The target is UPF0102 protein GXZ75_09325 from Clostridia, or possibly one domain of it: MTFTRLATGKKGEDEAVKELLRRGYHIITRNYRCRFGEIDIIGEKNHQLVFIEVKTRTTLAFGLPQENVNYRKQTKIRRVAQMYLVETRQFHRDISFCVVAVQLNREGKIINIEVIEEAF

The starting design is a nanobody of 115 residues: QVQLVESGGGLVQAGGSLRLSCAASGFTLEPLRDAWYRQAPGKEREWVAAILTIGGYTKYADSVKGRFTISRDNAKNTVYLQMNSLKPEDTAVYYCYVFSNRRYWGQGTQVTVSA

Predicted starting complex, target first:
């Protein structure tokens, strides 16, 4: 018996990258890490640095998905972003935080991708 | 409700000094990056200086290095721009910028530097 679980981070992230490229983003790096944590994707659009968290979920059976990144995760992502800005000396640039929600069915097929710009 | 209140602008003779202030309130997330931008008549808005909340790192546009200093008072949630050795080409509307949960702009304060 085979069933589809919540998609792996890799599949969700790959699909997020495809959608971001289609929307005119340029991808700078993926899986940026520092001592405070990790950011899934760092990109840019219209001269703005964009720090991107990818959330992958299955189709709802019994409730609504949480599309928002919780406060503790937001805090970590914000700290990692600041370290990136320091390391690359880019704190003159405008920034934003984006969430890409990837929705899969139970068979692992992509049903929907939502890009939530300026999410937090 | 987020509010940015700029003050300290005005008319000053070349070679003089002004200190701009931007008092910020109403944020649900602590500001991450503060900055000053300016827009001279007929020109696009340009970045002047920035400060990061983490570590207090600062950066300046080449046109103002050595003359302008950005600083932040965390207790008052206020960012400052000390402008020394002012020149007529510094004449512009100066805008406070704060990134917290999103980008916030002040209404602007006029700085006019006469010869």

Residues are numbered sequentially along each chain, without an antibody numbering scheme. Every structure and binding outcome here is a computed prediction, with no affinity experiment behind it.

The nanobody sits against a target helix and the loop and strand that follow it. Its CDR1 lies along the helix at R78 and Q82, with R33 reaching over to the loop. CDR2 covers the helix's later turns and the loop's F91, beside framework W47, which rests on the target's H92. CDR3 meets the target's D94 and the strand from I95 to F97. Each trial alters the working design, the best one so far, and is compared with it.

The binder's L32 packs against the target's R78, Q82 and F97, and its Y57 against V86 and F91. If L32V and Y57L were made, would binding suffer?

Yes, predicted binding suffers badly, and no reliable pose emerges. Both side chains shrink, which may leave gaps in the packing, but either substitution could be responsible.

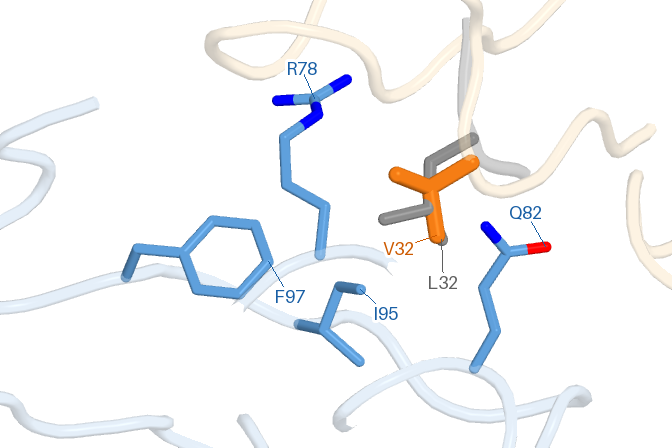
L32V beside the target's R78, Q82, I95 and F97, with the old side chain gray, the new one orange and target residues blue. Only one of the repeated predictions is pictured each time, with dashes for its possible hydrogen bonds; some don't hold up in repeat predictions, and the text doesn't count them.

The binder's L29 rests on the target's Y71 and R78, while T58 only grazes F91. Can you tell me whether L29M with T58Y damages the interface?

Yes, binding is expected to fall sharply. A more flexible chain at 29 or a bulky ring at 58 might fit poorly, but without a dependable pose the cause stays open.

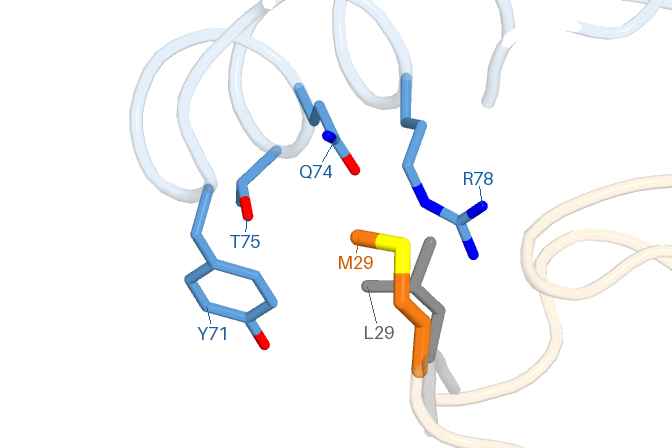
L29M with the target's Y71, Q74, T75 and R78.

The binder's E30 hydrogen-bonds through its backbone to the target's R78, and I54 both packs on Q82 and bonds to it through the backbone. I can only afford improvements. Does E30P with I54S qualify?

It doesn't; predicted binding goes down. P30 keeps the backbone bond, but S54 hardly reaches Q82, and the binder's R103 loses its bond to the I95 backbone. Serine is plausibly too small to cover the helix, though proline may contribute.

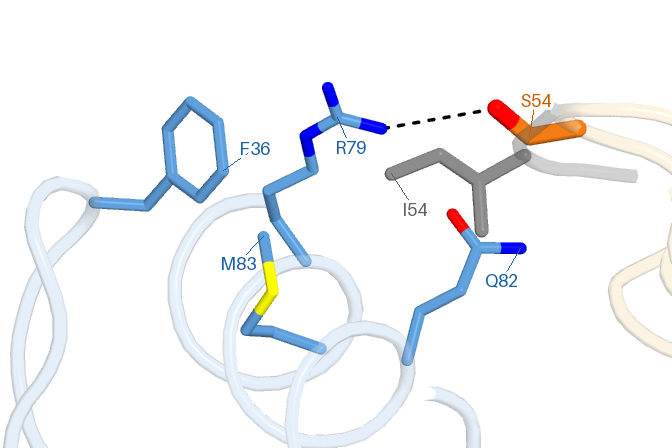
I54S with the target's F36, R79, Q82 and M83.

The binder's R33 hydrogen-bonds to the backbone of the target's F91 and H92. True or false: R33Y would outperform the working design.

False, it is predicted to underperform by a wide margin, with no trustworthy pose. Backbone carbonyls welcome a flexible, positively charged donor, and a rigid, neutral ring is probably a poor replacement.

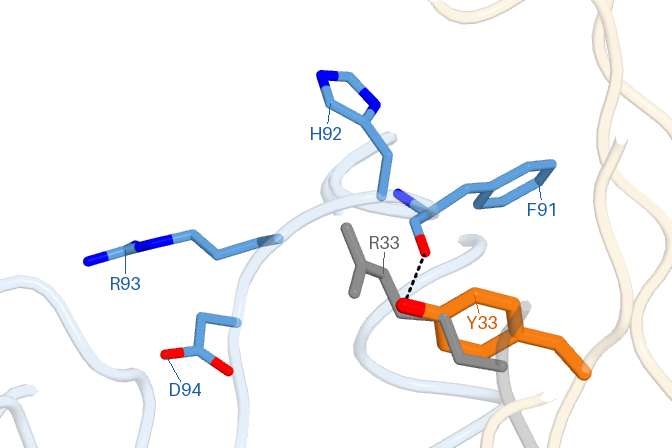
R33Y with the target's F91, H92, R93 and D94.

With the binder's L32 tucked against R78, Q82 and F97, and T58 at the edge of F91, I wonder whether L32R plus T58D makes a weaker binder.

Yes, a much weaker one in the prediction, which fails to place it with confidence. Arginine would bring positive charge into a partly greasy site beside the target's R78, although the aspartate's share is unknown.

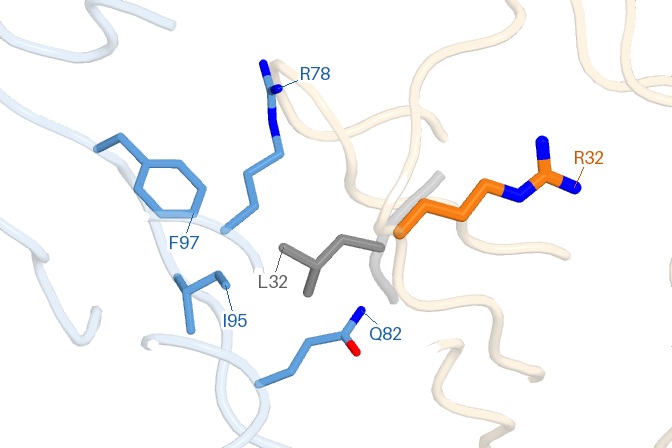
L32R with the target's R78, Q82, I95 and F97.

Is L32P alone, replacing that same leucine against R78, Q82 and F97, a stronger or weaker binder than the working design?

Far weaker, as computed, and again without a settled pose. This trial isolates position 32. Proline lacks leucine's reach and restricts the backbone, so it may spoil both the packing and the shape of CDR1.

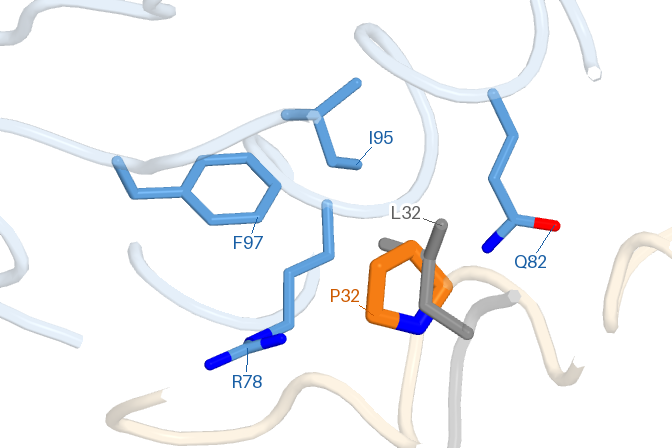
L32P with the target's R78, Q82, I95 and F97.

If R33K replaced the binder arginine that bonds to the backbone of F91 and H92, would binding suffer?

No, predicted binding actually improves, and K33 enters the working design. Lysine keeps the bond to the target's F91 and trades H92 for the backbone of R93. It retains the charge and flexibility that tyrosine lacks, and its compact tip may fit this loop better than arginine's broad one.

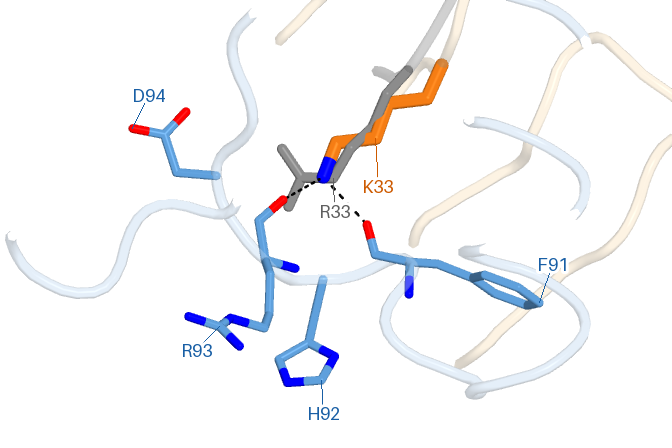
R33K with the target's F91, H92, R93 and D94.

The binder's I54 now packs on the target's F36, Q82 and M83. K59 lies on F91 and hydrogen-bonds to H92 and the R89 backbone. Would I54Q with K59D damage the interface?

No, it likely benefits binding, and both substitutions are carried forward. Q54 gives up F36 and M83 but packs on R79 and Q82, hydrogen-bonds to R79 and keeps the backbone bond to Q82. D59 retains only the F91 contact. Elsewhere, the binder's W47 gains F91 and L52 gains Q82, while R103 loses its bond to the I95 backbone. Aspartate may suit a loop bearing R89 and R93, though no salt bridge appears and the credit cannot be divided.

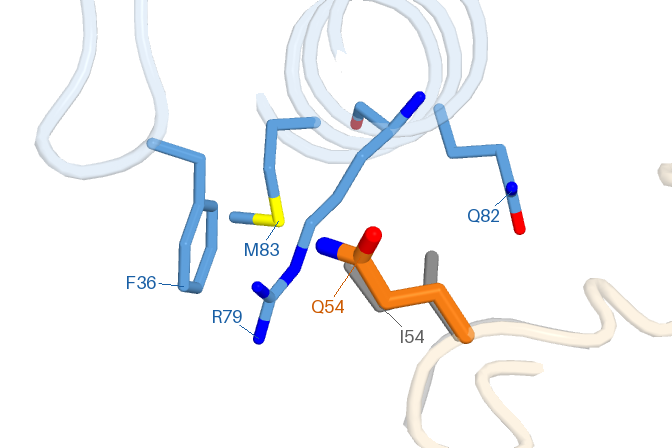
I54Q with the target's F36, R79, Q82 and M83.

The binder's L32 now touches I95 as well as R78, Q82 and F97, and S100 bonds to R78 through its backbone. If my budget covers only gains, does L32R with S100T make the cut?

It doesn't; computed binding drops steeply. R32 exchanges its packing for a backbone bond to Q82, and T100 merely brushes R78 and F97. The binder's P31 settles onto the helix, but E30 loses its bond to R78, L52 leaves L85, and Q54 stops packing on Q82. This suggests a shifted CDR1, consistent with a need for leucine at 32, though threonine may share the blame.

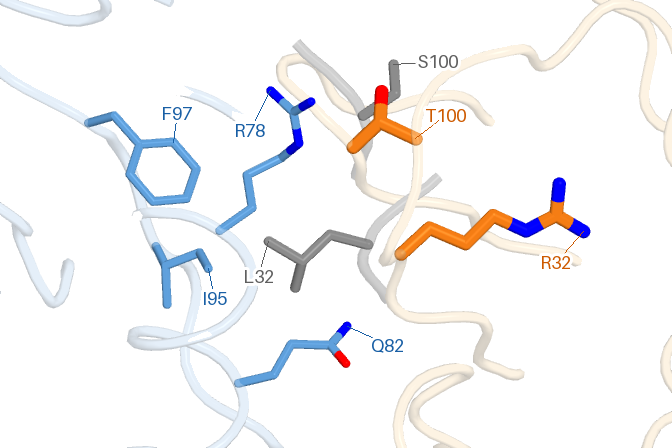
L32R and S100T with the target's R78, Q82, I95 and F97.

The binder's F99 lies along the target's I95, S96 and F97, and R103 packs on D94 and forms a salt bridge with it. True or false: F99Y with R103L would beat the working design.

False, the two roughly tie in the prediction, and neither substitution is kept. Y99 preserves the packing and adds a hydrogen bond to the backbone of F120, while L103 scarcely meets D94. The new bond may offset the lost salt bridge, or both may matter little.

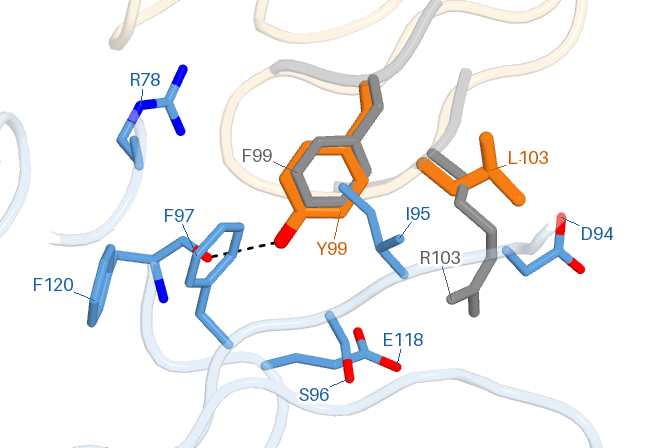
F99Y and R103L with the target's R78, D94, I95, S96, F97, E118 and F120.

The binder's Q54 packs on and bonds to R79 and Q82, and R103 still pairs with D94. Might Q54I with R103K weaken binding?

No, it is modelled as stronger, and the pair joins the working design. The restored isoleucine covers the target's F36, R79, Q82 and M83 and keeps the backbone bond to Q82. K103 maintains the salt bridge. Broader hydrophobic contact could explain the gain, though the lysine may help too.

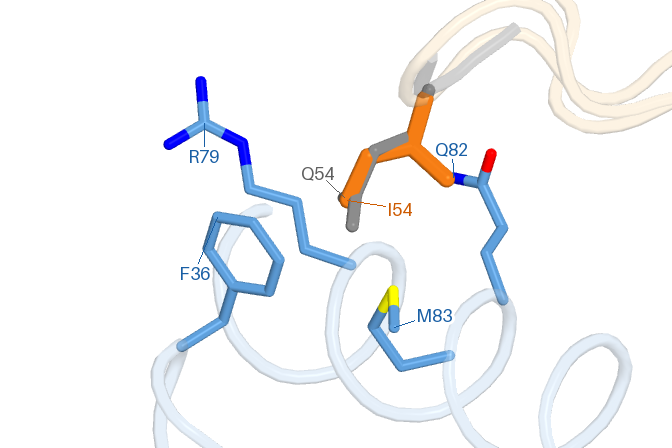
Q54I with the target's F36, R79, Q82 and M83.

The binder's P31 just skims R78, and Y97 hydrogen-bonds to the target's D94. Is P31D with Y97K stronger or weaker than the working design?

Weaker, by prediction. D31 only skims R78 and Q82, while K97 forms a salt bridge with D94. The binder's K103 gains a bond to the I95 backbone, and F99 slips off F97 toward D94. The added polar contacts may not repay the lost aromatic packing or proline's stiffening of CDR1.

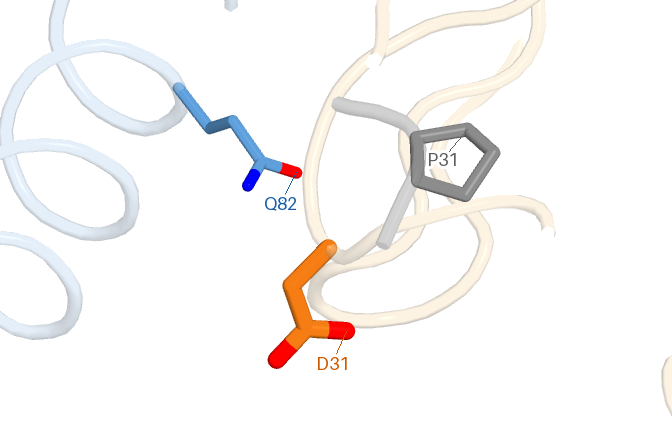
P31D near the target's Q82, with the old binder laid onto the new pose.

The binder's L52 packs on Q82, L85 and F91, and Y57 on V86 and F91. If L52I and Y57N were made, would binding suffer?

No, it is expected to hold steady, so the working design stays. I52 keeps leucine's partners and adds V86, and N57 still meets V86 and F91. A ring at 57 seems dispensable, at least alongside isoleucine at 52.

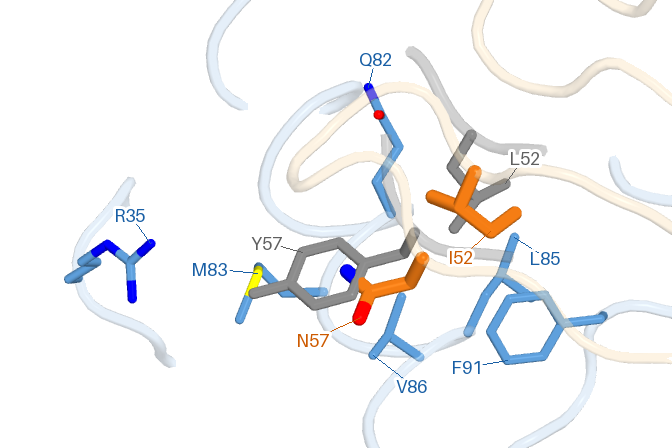
L52I and Y57N with the target's R35, Q82, M83, L85, V86 and F91.

The binder's I54 spans F36, R79, Q82 and M83, and Y57 covers V86 and F91. Could you say whether I54P with Y57F harms the interface?

Yes, binding likely suffers. F57 keeps tyrosine's contacts and the binder's L32 gains a backbone bond to Q82, but P54 is left with only a faint touch on Q82. As with serine, lost coverage at 54 is the likelier cause, though the missing hydroxyl at 57 could count.

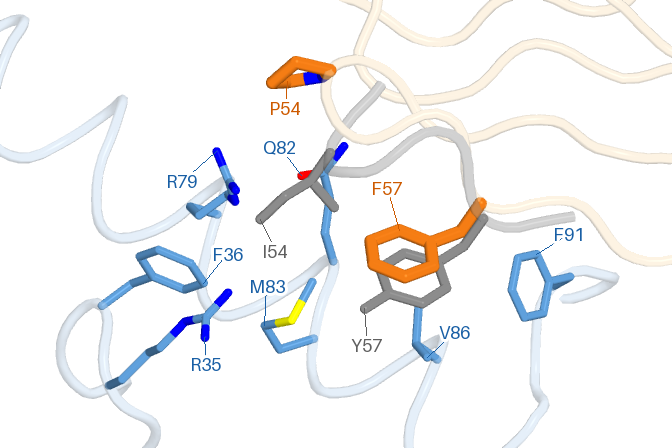
I54P and Y57F with the target's R35, F36, R79, Q82, M83, V86 and F91.

The binder's Y57 rests on V86 and F91, and D59 on F91. Does Y57L with D59V qualify for a budget reserved for better binders?

It doesn't; predicted binding plunges. V59 still meets F91, but L57 holds only V86, and the binder's A50 and L52 lose F91 and L85 respectively. The packing around F91 appears to loosen. Both trials containing Y57L fare badly, but neither tests it alone.

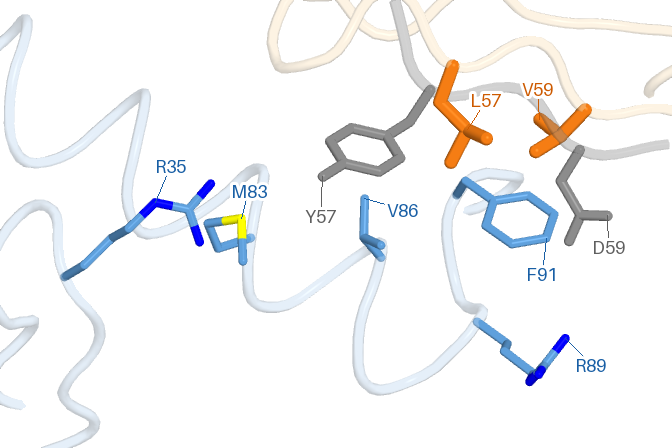
Y57L and D59V with the target's R35, M83, V86, R89 and F91.

The binder's N101 makes only glancing contact with the target's R78 and F120. True or false: N101V would outperform the working design.

False, the two are computed to be about level, and asparagine stays. V101 is just as peripheral, which probably explains the tie, although K103 gains a bond to the I95 backbone.

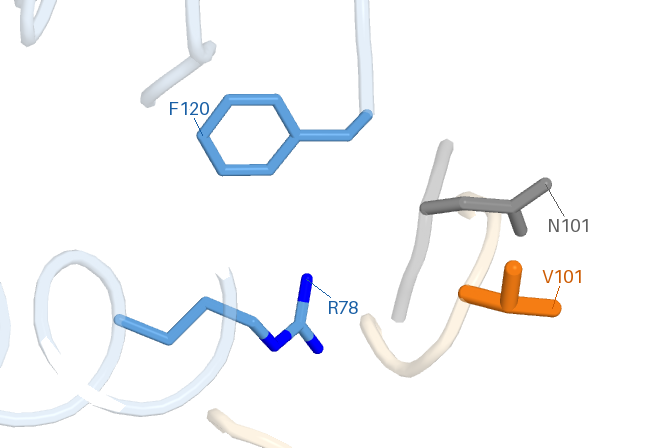
N101V with the target's R78 and F120.

The best design overall comes from the Q54I and R103K trial: QVQLVESGGGLVQAGGSLRLSCAASGFTLEPLKDAWYRQAPGKEREWVAAILTIGGYTDYADSVKGRFTISRDNAKNTVYLQMNSLKPEDTAVYYCYVFSNRKYWGQGTQVTVSA

It differs from the start by R33K, K59D and R103K, and is predicted to bind far better, with a confidently modelled interface.

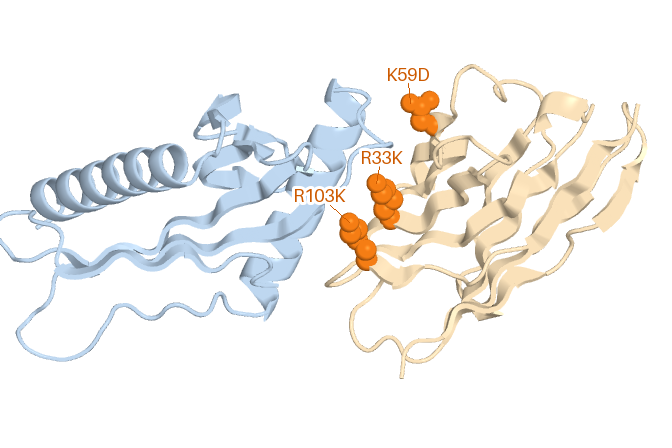
The final complex, with the target pale blue, the binder pale orange and side chains that differ from the start as orange spheres.

For this target, the predictions favor hydrophobic packing along the helix and strand, with positive charges directed at the loop. On the binder, keep L32 against R78, Q82, I95 and F97, and use lysine at 33 to reach the loop's backbone. Position 54 needs enough side chain to cover the helix, with isoleucine in the best design and glutamine workable. W47, A50, L52, Y57 and D59 should surround the target's F91, and an aromatic residue at 99 should lie on the strand. Y97 and K103 suit D94, while the backbones of E30 and S100 hold R78.

The predictions argue most directly against proline at 32 and tyrosine at 33. Paired trials also caution against valine or arginine at 32, serine or proline at 54, and leucine at 57. An extra hydrogen bond or salt bridge is no assurance of better predicted binding, especially when packing is lost along the way.